User: How does a nanobody hold a site that mixes small polar serines and charged lysines on and around a helix with greasy isoleucines on strands? The target is a DUF7609 domain-containing protein.

Target: MTDQLSIAMQMPDDGVQKGSRKQPSSLTSQIAALEIGECCSKIVAVDKDYLSSLSSIKKGLSDGAYSSVKGAKNRNGMAEAEFSIETSHTITANGHIYAMAIIKRLK

Starting nanobody: QVQLQESGGGLVQAGGSLRLSCAASGSTSSINYMGWYRQAPGKQRELVAVIIDGKILYADSVKGRFTISRDNAKNTVYLQMDSLRPEDTAVYYCNAADVDGSGANYWGQGTQVTVSS

The predicted pose of the binder on its target:
Amino acid sequence: MTDQLSIAMQMPDDGVQKGSRKQPSSLTSQIAALEIGECCSKIVAVDKDYLSSLSSIKKGLSDGAYSSVKGAKNRNGMAEAEFSIETSHTITANGHIYAMAIIKRLK
Amino acid sequence: QVQLQESGGGLVQAGGSLRLSCAASGSTSSINYMGWYRQAPGKQRELVAVIIDGKILYADSVKGRFTISRDNAKNTVYLQMDSLRPEDTAVYYCNAADVDGSGANYWGQGTQVTVSS
């Protein structure tokens, strides 16, 4: 039984690394690899039944992205790098809903 | 601080129609999400219809039978329910939120809709 809001608030930034290098890179690792002007993102599907909680879902994504930027900077000696973090949502023509945090390297 | 007041529920025969209303009062200027959810006994609450950022979404089960609309001057949302079926029987909740800002999220007390066969 999985609560959409709990998923957004509790899910780690997570390319799971257990036993396989085929798992996606962590958001922290993706951030560390960005060149100036490049972006990466964390995107989650939003269940229609939790649409009124979009602001909370986006805040959870933003908080996770902020933590991942901090982790990337600390682990990689990037103290002078700067990043922007923005959140957004989109509703497709077929009614599918996505929330996202977008991270861009600025310097 | 937003207060939501639903009206229009009741008992209706299958194939009939009802119109629900939900009036919002108070500090409504940031509300960009208004709509209807329903909950039948023993089931999870589910989306019925919503207006979000000017876009309308319906649950698949009601598309073509229900129509949501909004009167912005009155901060009131309506749900016209046609071709009602027994499985539409539920408590219908009005919901209003700011999905871009502070996460303000308000629920009405609910209104019962009962569709008899």

Reply: It has to cover nonpolar surface while replacing the hydrogen bonds that polar groups lose as water leaves. All structures and binding effects here are computed, not measured. Numbering is sequential along each chain, not by an antibody scheme, and each trial is compared with the parent, the best design so far.

User: Is L57F an upgrade?

Reply: No, a predicted downgrade. In the binder's CDR2, L57 rests against target I91 and I97. With phenylalanine no reliable pose emerges, perhaps because the rigid ring fits poorly there.

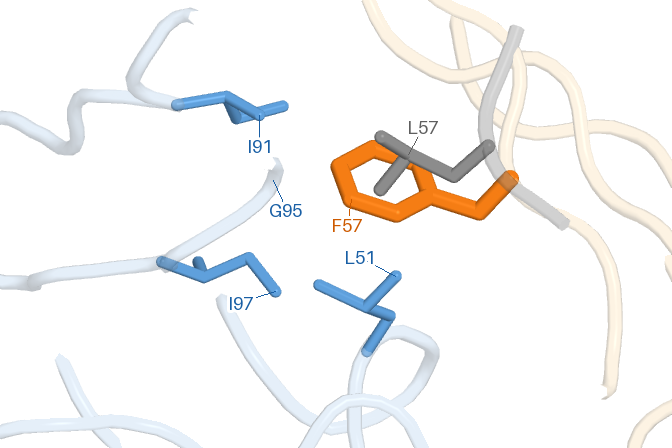
L57F near target I91 and I97, with the old side chain gray, the new one orange and target residues blue. Throughout, dashed lines are the polar contacts of just the one model drawn; only those that persist from model to model count as bonds in the text.

User: What would you expect L57H+S102M to do to binding?

Reply: Probably weaken it. The pair replaces that same leucine and a CDR3 serine that grazes target S55. The pose becomes uncertain, and neither edit can be blamed alone.

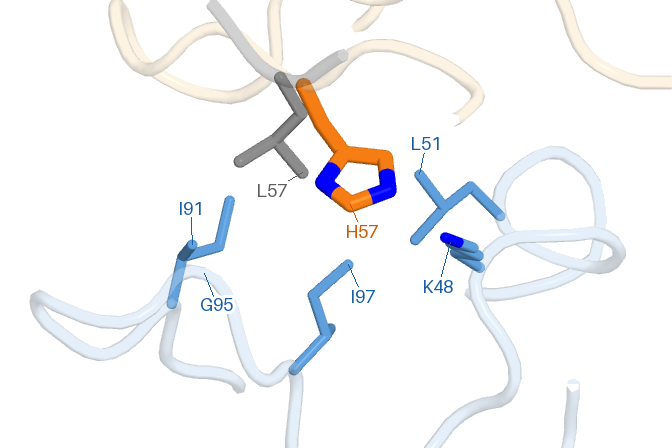
L57H near target L51, I91 and I97.

User: Does G101D help or hurt?

Reply: Neither, by prediction. This CDR3 glycine's backbone hydrogen-bonds to target S55, whereas aspartate only brushes it, so that bond seems dispensable.

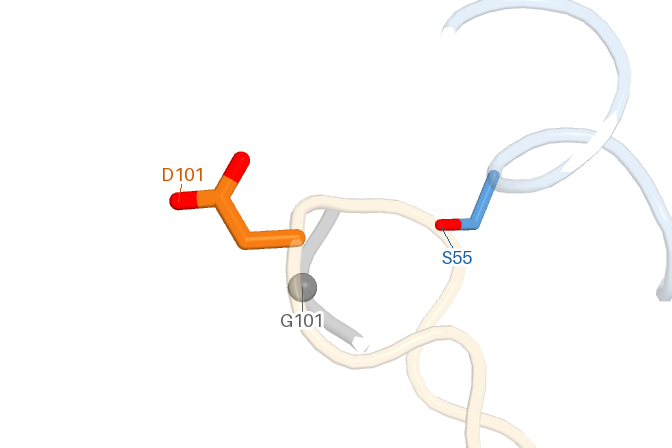
G101D beside target S55.

User: Should I expect L57M to leave binding intact?

Reply: Expect a change for the worse. Leucine's packing against target I91 and I97 gives way to an unsettled pose. Methionine is also nonpolar, so leucine's branched shape may matter.

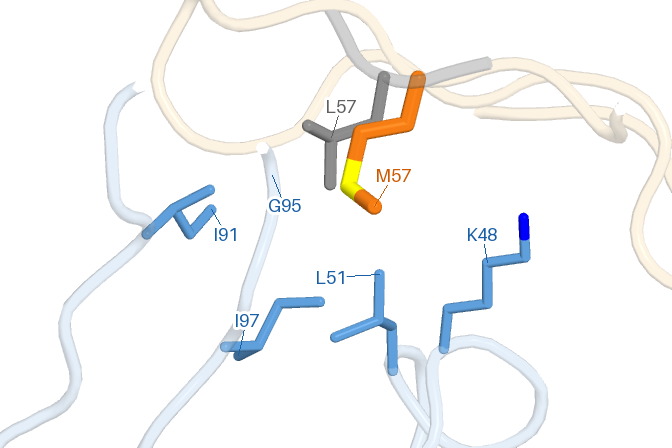
L57M near target L51, I91 and I97.

User: Would D98Y be preferred over the parent?

Reply: No, the parent is predicted to bind better. D98 in CDR3 hardly meets target S55, and the variant cannot be placed reliably, so contacts leave this loss unexplained.

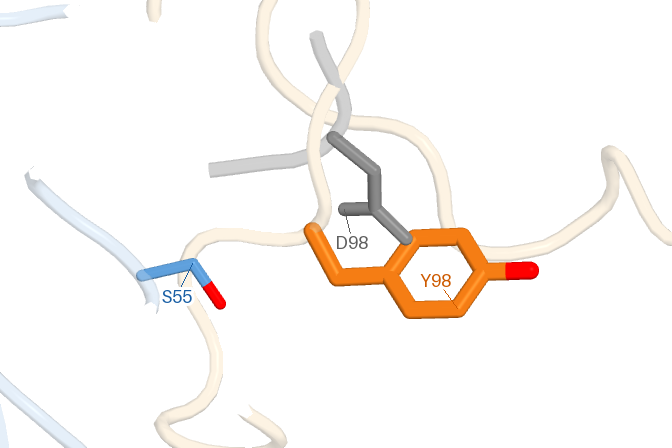
D98Y beside target S55.

User: Would Y33F strengthen the grip?

Reply: Yes, modelled binding strengthens, and F33 is carried forward. Either ring at this CDR1 position lies against target L51 and S52, while binder Y37 gains a hydrogen bond to the target's K48 backbone. Removing the hydroxyl may let the interface settle differently.

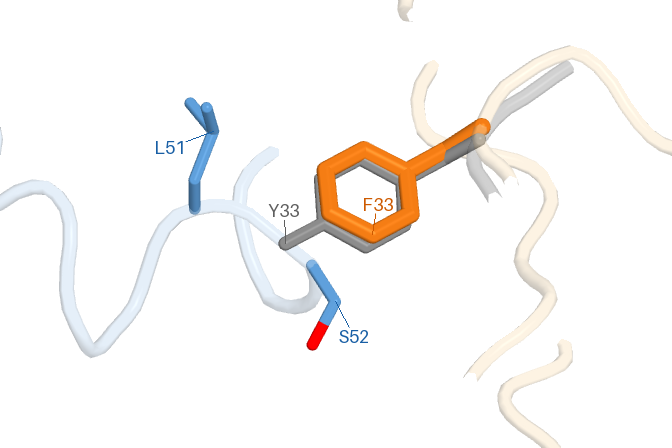
Y33F beside target L51 and S52.

User: Is N95Q+A97Q+V99L+G103L an upgrade?

Reply: Yes, a predicted upgrade, and all four CDR3 edits enter the parent. Where A97 only skims target S52, Q97 hydrogen-bonds to the backbone of target L51, S52 and S55, and to the S55 side chain. A long amide that both donates and accepts hydrogen bonds plausibly suits this stretch. Binder Q95 bonds to the backbone of target S52 instead of its side chain.

L99 keeps valine's contacts with target L54 and K58, trading S52 packing and an S55 backbone bond for packing on S55 and H89. L103, unlike glycine, covers target S55, K58 and K59, and its backbone bonds to S55. Framework contacts also shift toward target S52. This trial cannot divide the credit.

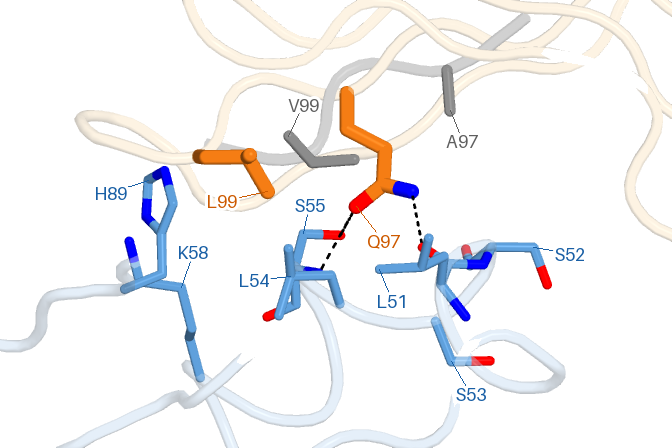
V99L and A97Q among target L51, S52, L54, S55, K58 and H89.

User: What should A104E do to binding, if anything?

Reply: Probably nothing. Alanine and glutamate at this CDR3 position both just graze target S55, so the charge likely stays in water.

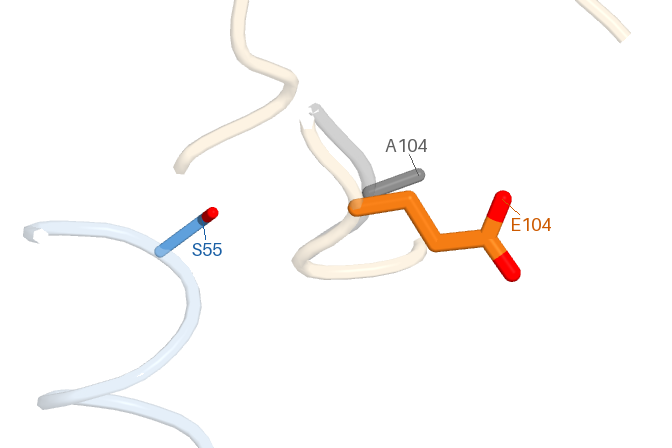
A104E beside target S55.

User: Does D53L+Y58S+Q95T+Q97L help or hurt?

Reply: It hurts badly in the prediction, leaving no dependable pose. In the parent, CDR2's D53 hydrogen-bonds to target H89, Y58's backbone to target K48, and both glutamines to target backbone. Leucine side chains cannot hydrogen-bond, which may explain part of the loss.

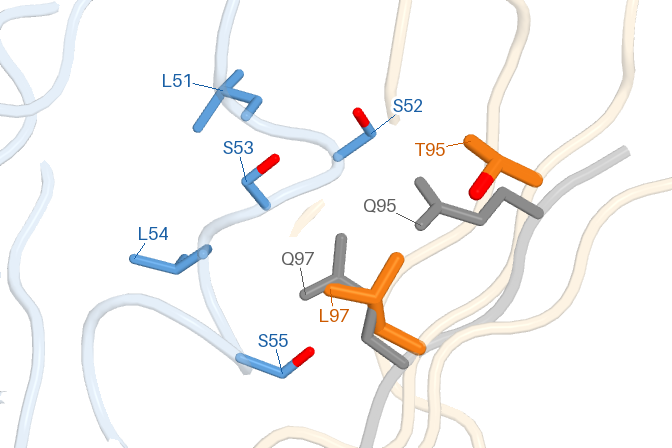
Q97L and Q95T near target L51, S52 and S55.

User: Should I expect F33Y to change binding?

Reply: Expect it to stay intact, and the parent keeps F33. Tyrosine retains the packing on target L51 and adds a bond to its backbone. Phenylalanine's earlier advantage apparently depends on the surrounding residues.

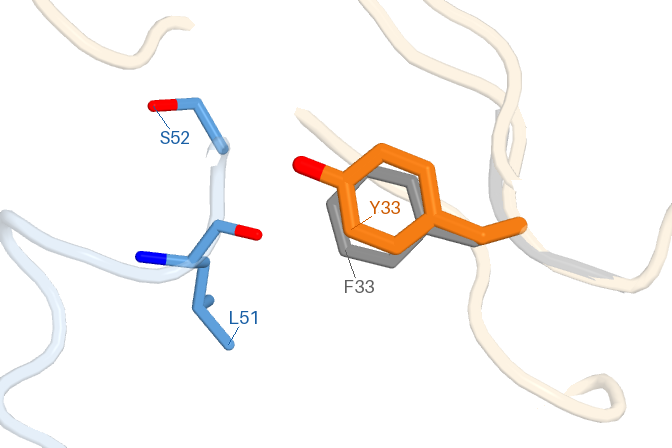
F33Y beside target L51 and S52.

User: Would K55G+I56T+Q95N+Q97V be preferred over the parent?

Reply: No, the parent is predicted to bind far better. In CDR2, K55 leans on target I91 and bonds to its backbone, while I56 makes no lasting contact. Glycine removes that lysine side chain, asparagine shortens Q95's reach, and valine lacks Q97's amide. With no trustworthy pose, any of these could contribute.

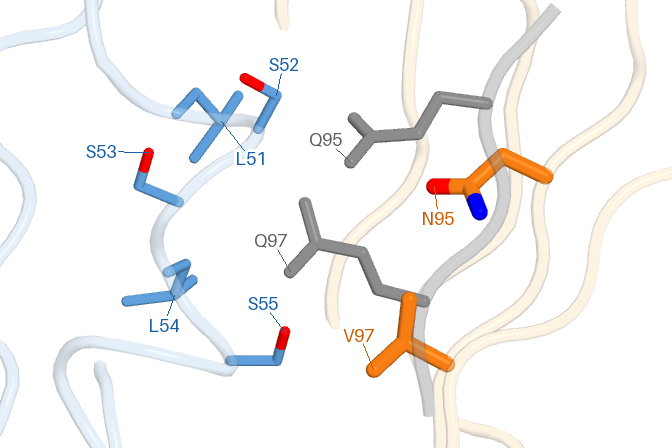
Q97V and Q95N near target L51, S52 and S55.

User: Would Q97A strengthen the grip?

Reply: No, the computed grip weakens greatly. Alanine loses glutamine's bonds to target L51, S52 and S55, and binder L103 loses its backbone bond to target S55. This edit isolates Q97, suggesting that it anchors CDR3.

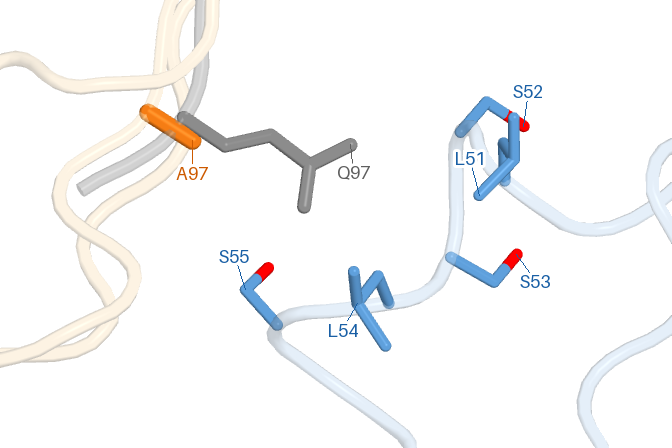
Q97A near target L51, S52 and S55.

User: Is K55Y+N105S an upgrade?

Reply: Yes, a predicted upgrade, and both edits are kept. Y55 gives up lysine's bond to the target's I91 backbone but still packs against that residue, which may suit an aromatic ring. CDR3 position 105 only brushes target S55 either way, and framework L47 moves from target K48 to L51. Neither edit is tested alone.

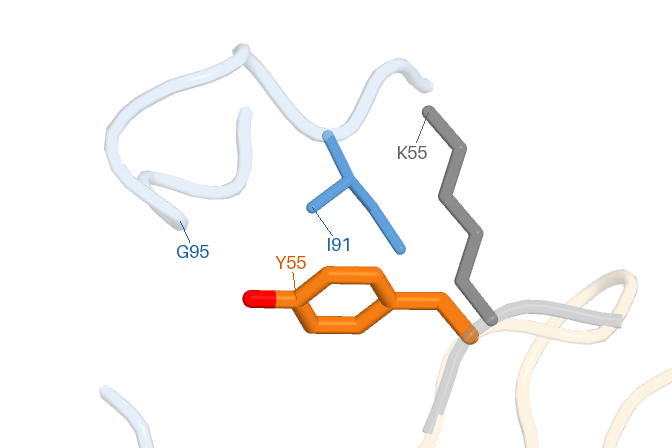
K55Y beside target I91 and G95.

User: What would you expect from Y55Q+Y58R+L99A+L103I?

Reply: Probably much weaker binding. The parent's Y55 covers target I91, its Y58 backbone bonds to target K48, and its two leucines lie along the helix. The variant has no convincing pose, so lost nonpolar packing is only a plausible cause.

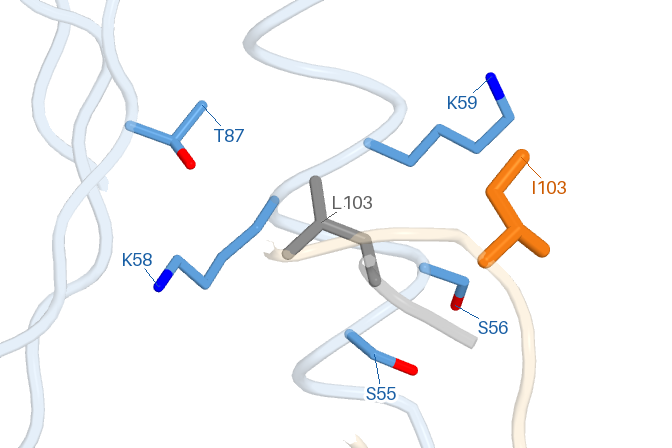
L103I, laid onto the parent's pose, near target S55, K58 and K59.

User: Does Y58S+A104W help or hurt?

Reply: It is predicted to hurt. S58 loses the backbone bond to target K48, while W104, like alanine, scarcely reaches target S55. Binder Q97 gains a bond to target L54's backbone, but binder L47 leaves target L51 and binder L103 loses its bond to target S55. The cost may be spread across these shifts.

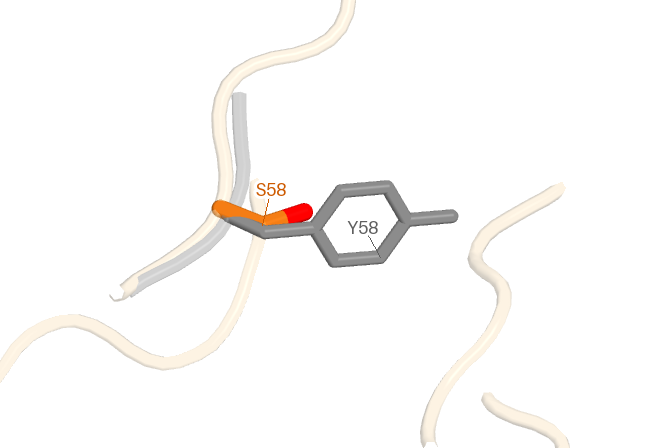
Y58S, with no target residue close enough to draw.

User: Should I expect Y58I+A59P to leave binding intact?

Reply: Yes, intact by prediction, and the parent stays. Binder position 58 loses its bond to target K48, position 59 has no stable contact before or after, and binder L47 again leaves target L51. Those losses alone therefore seem insufficient to explain the previous trial.

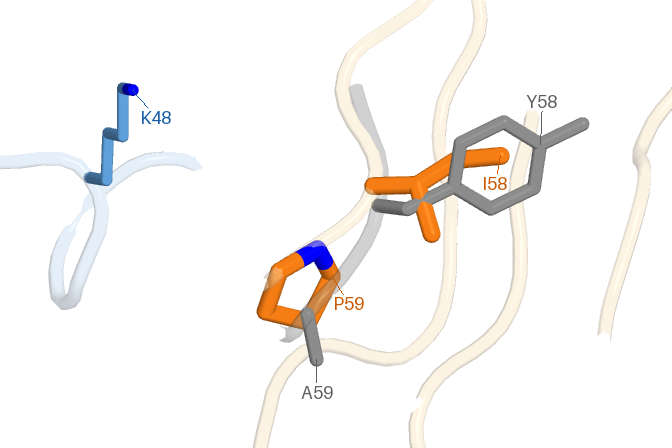
Y58I and A59P near target K48.

User: Would D53Y+D98E+L99I+S105D be preferred over the parent?

Reply: No, the parent's modelled binding is far better. Y53 loses aspartate's bond to target H89, I99 loses leucine's packing on target S55, and binder positions 98 and 105 remain peripheral. Binder I52 leaves target L51 and binder L103 loses its bond to target S55. New contacts from binder F33 and Q97 to target L54 apparently do not compensate.

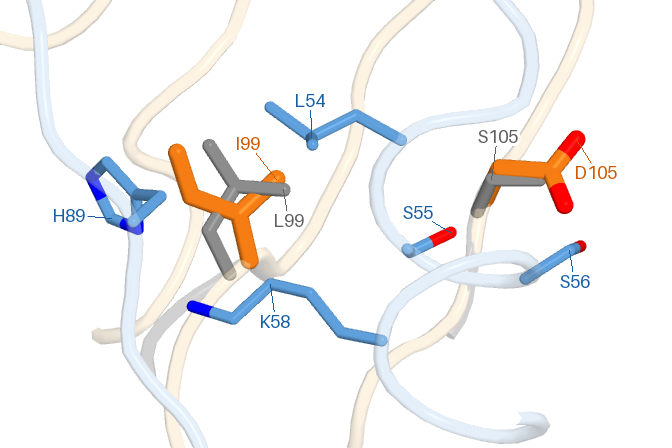
L99I and S105D near target L54, S55, K58 and H89.

User: Which design is best overall?

Reply: The one carrying Y33F+K55Y+N95Q+A97Q+V99L+G103L+N105S. It is predicted to bind far better than the start, with a confidently modelled interface.

Final sequence: QVQLQESGGGLVQAGGSLRLSCAASGSTSSINFMGWYRQAPGKQRELVAVIIDGYILYADSVKGRFTISRDNAKNTVYLQMDSLRPEDTAVYYCQAQDLDGSLASYWGQGTQVTVSS

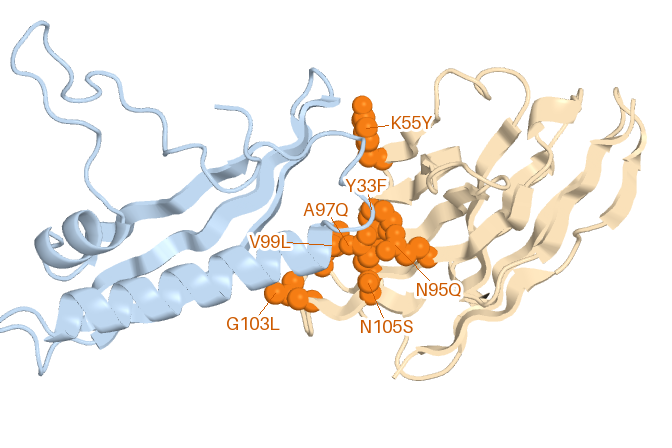
The final complex, with the target pale blue, the binder pale orange and side chains that differ from the start as orange spheres.

User: What does this target want from a binder?

Reply: The predictions favor hydrogen bonds to the target's L51 to S55 stretch, surrounded by nonpolar packing. Glutamine at binder position 97 has the clearest support. With evidence only from combined edits, they also favor Q95 against target S52, L99 and L103 along the helix, Y55 on target I91, and D53 bonding to target H89. Binder D100 forms a salt bridge with target K58, though no trial tests it.

Binder position 33 accepts phenylalanine or tyrosine against target L51 once CDR3 is remodelled, and positions 101 and 104 tolerate an acidic residue without gain. The predictions disfavor tyrosine at 98 and the replacements tried for L57 in the starting design, although L57 is not among the final contacts. Above all, they argue against stripping the amide from position 97.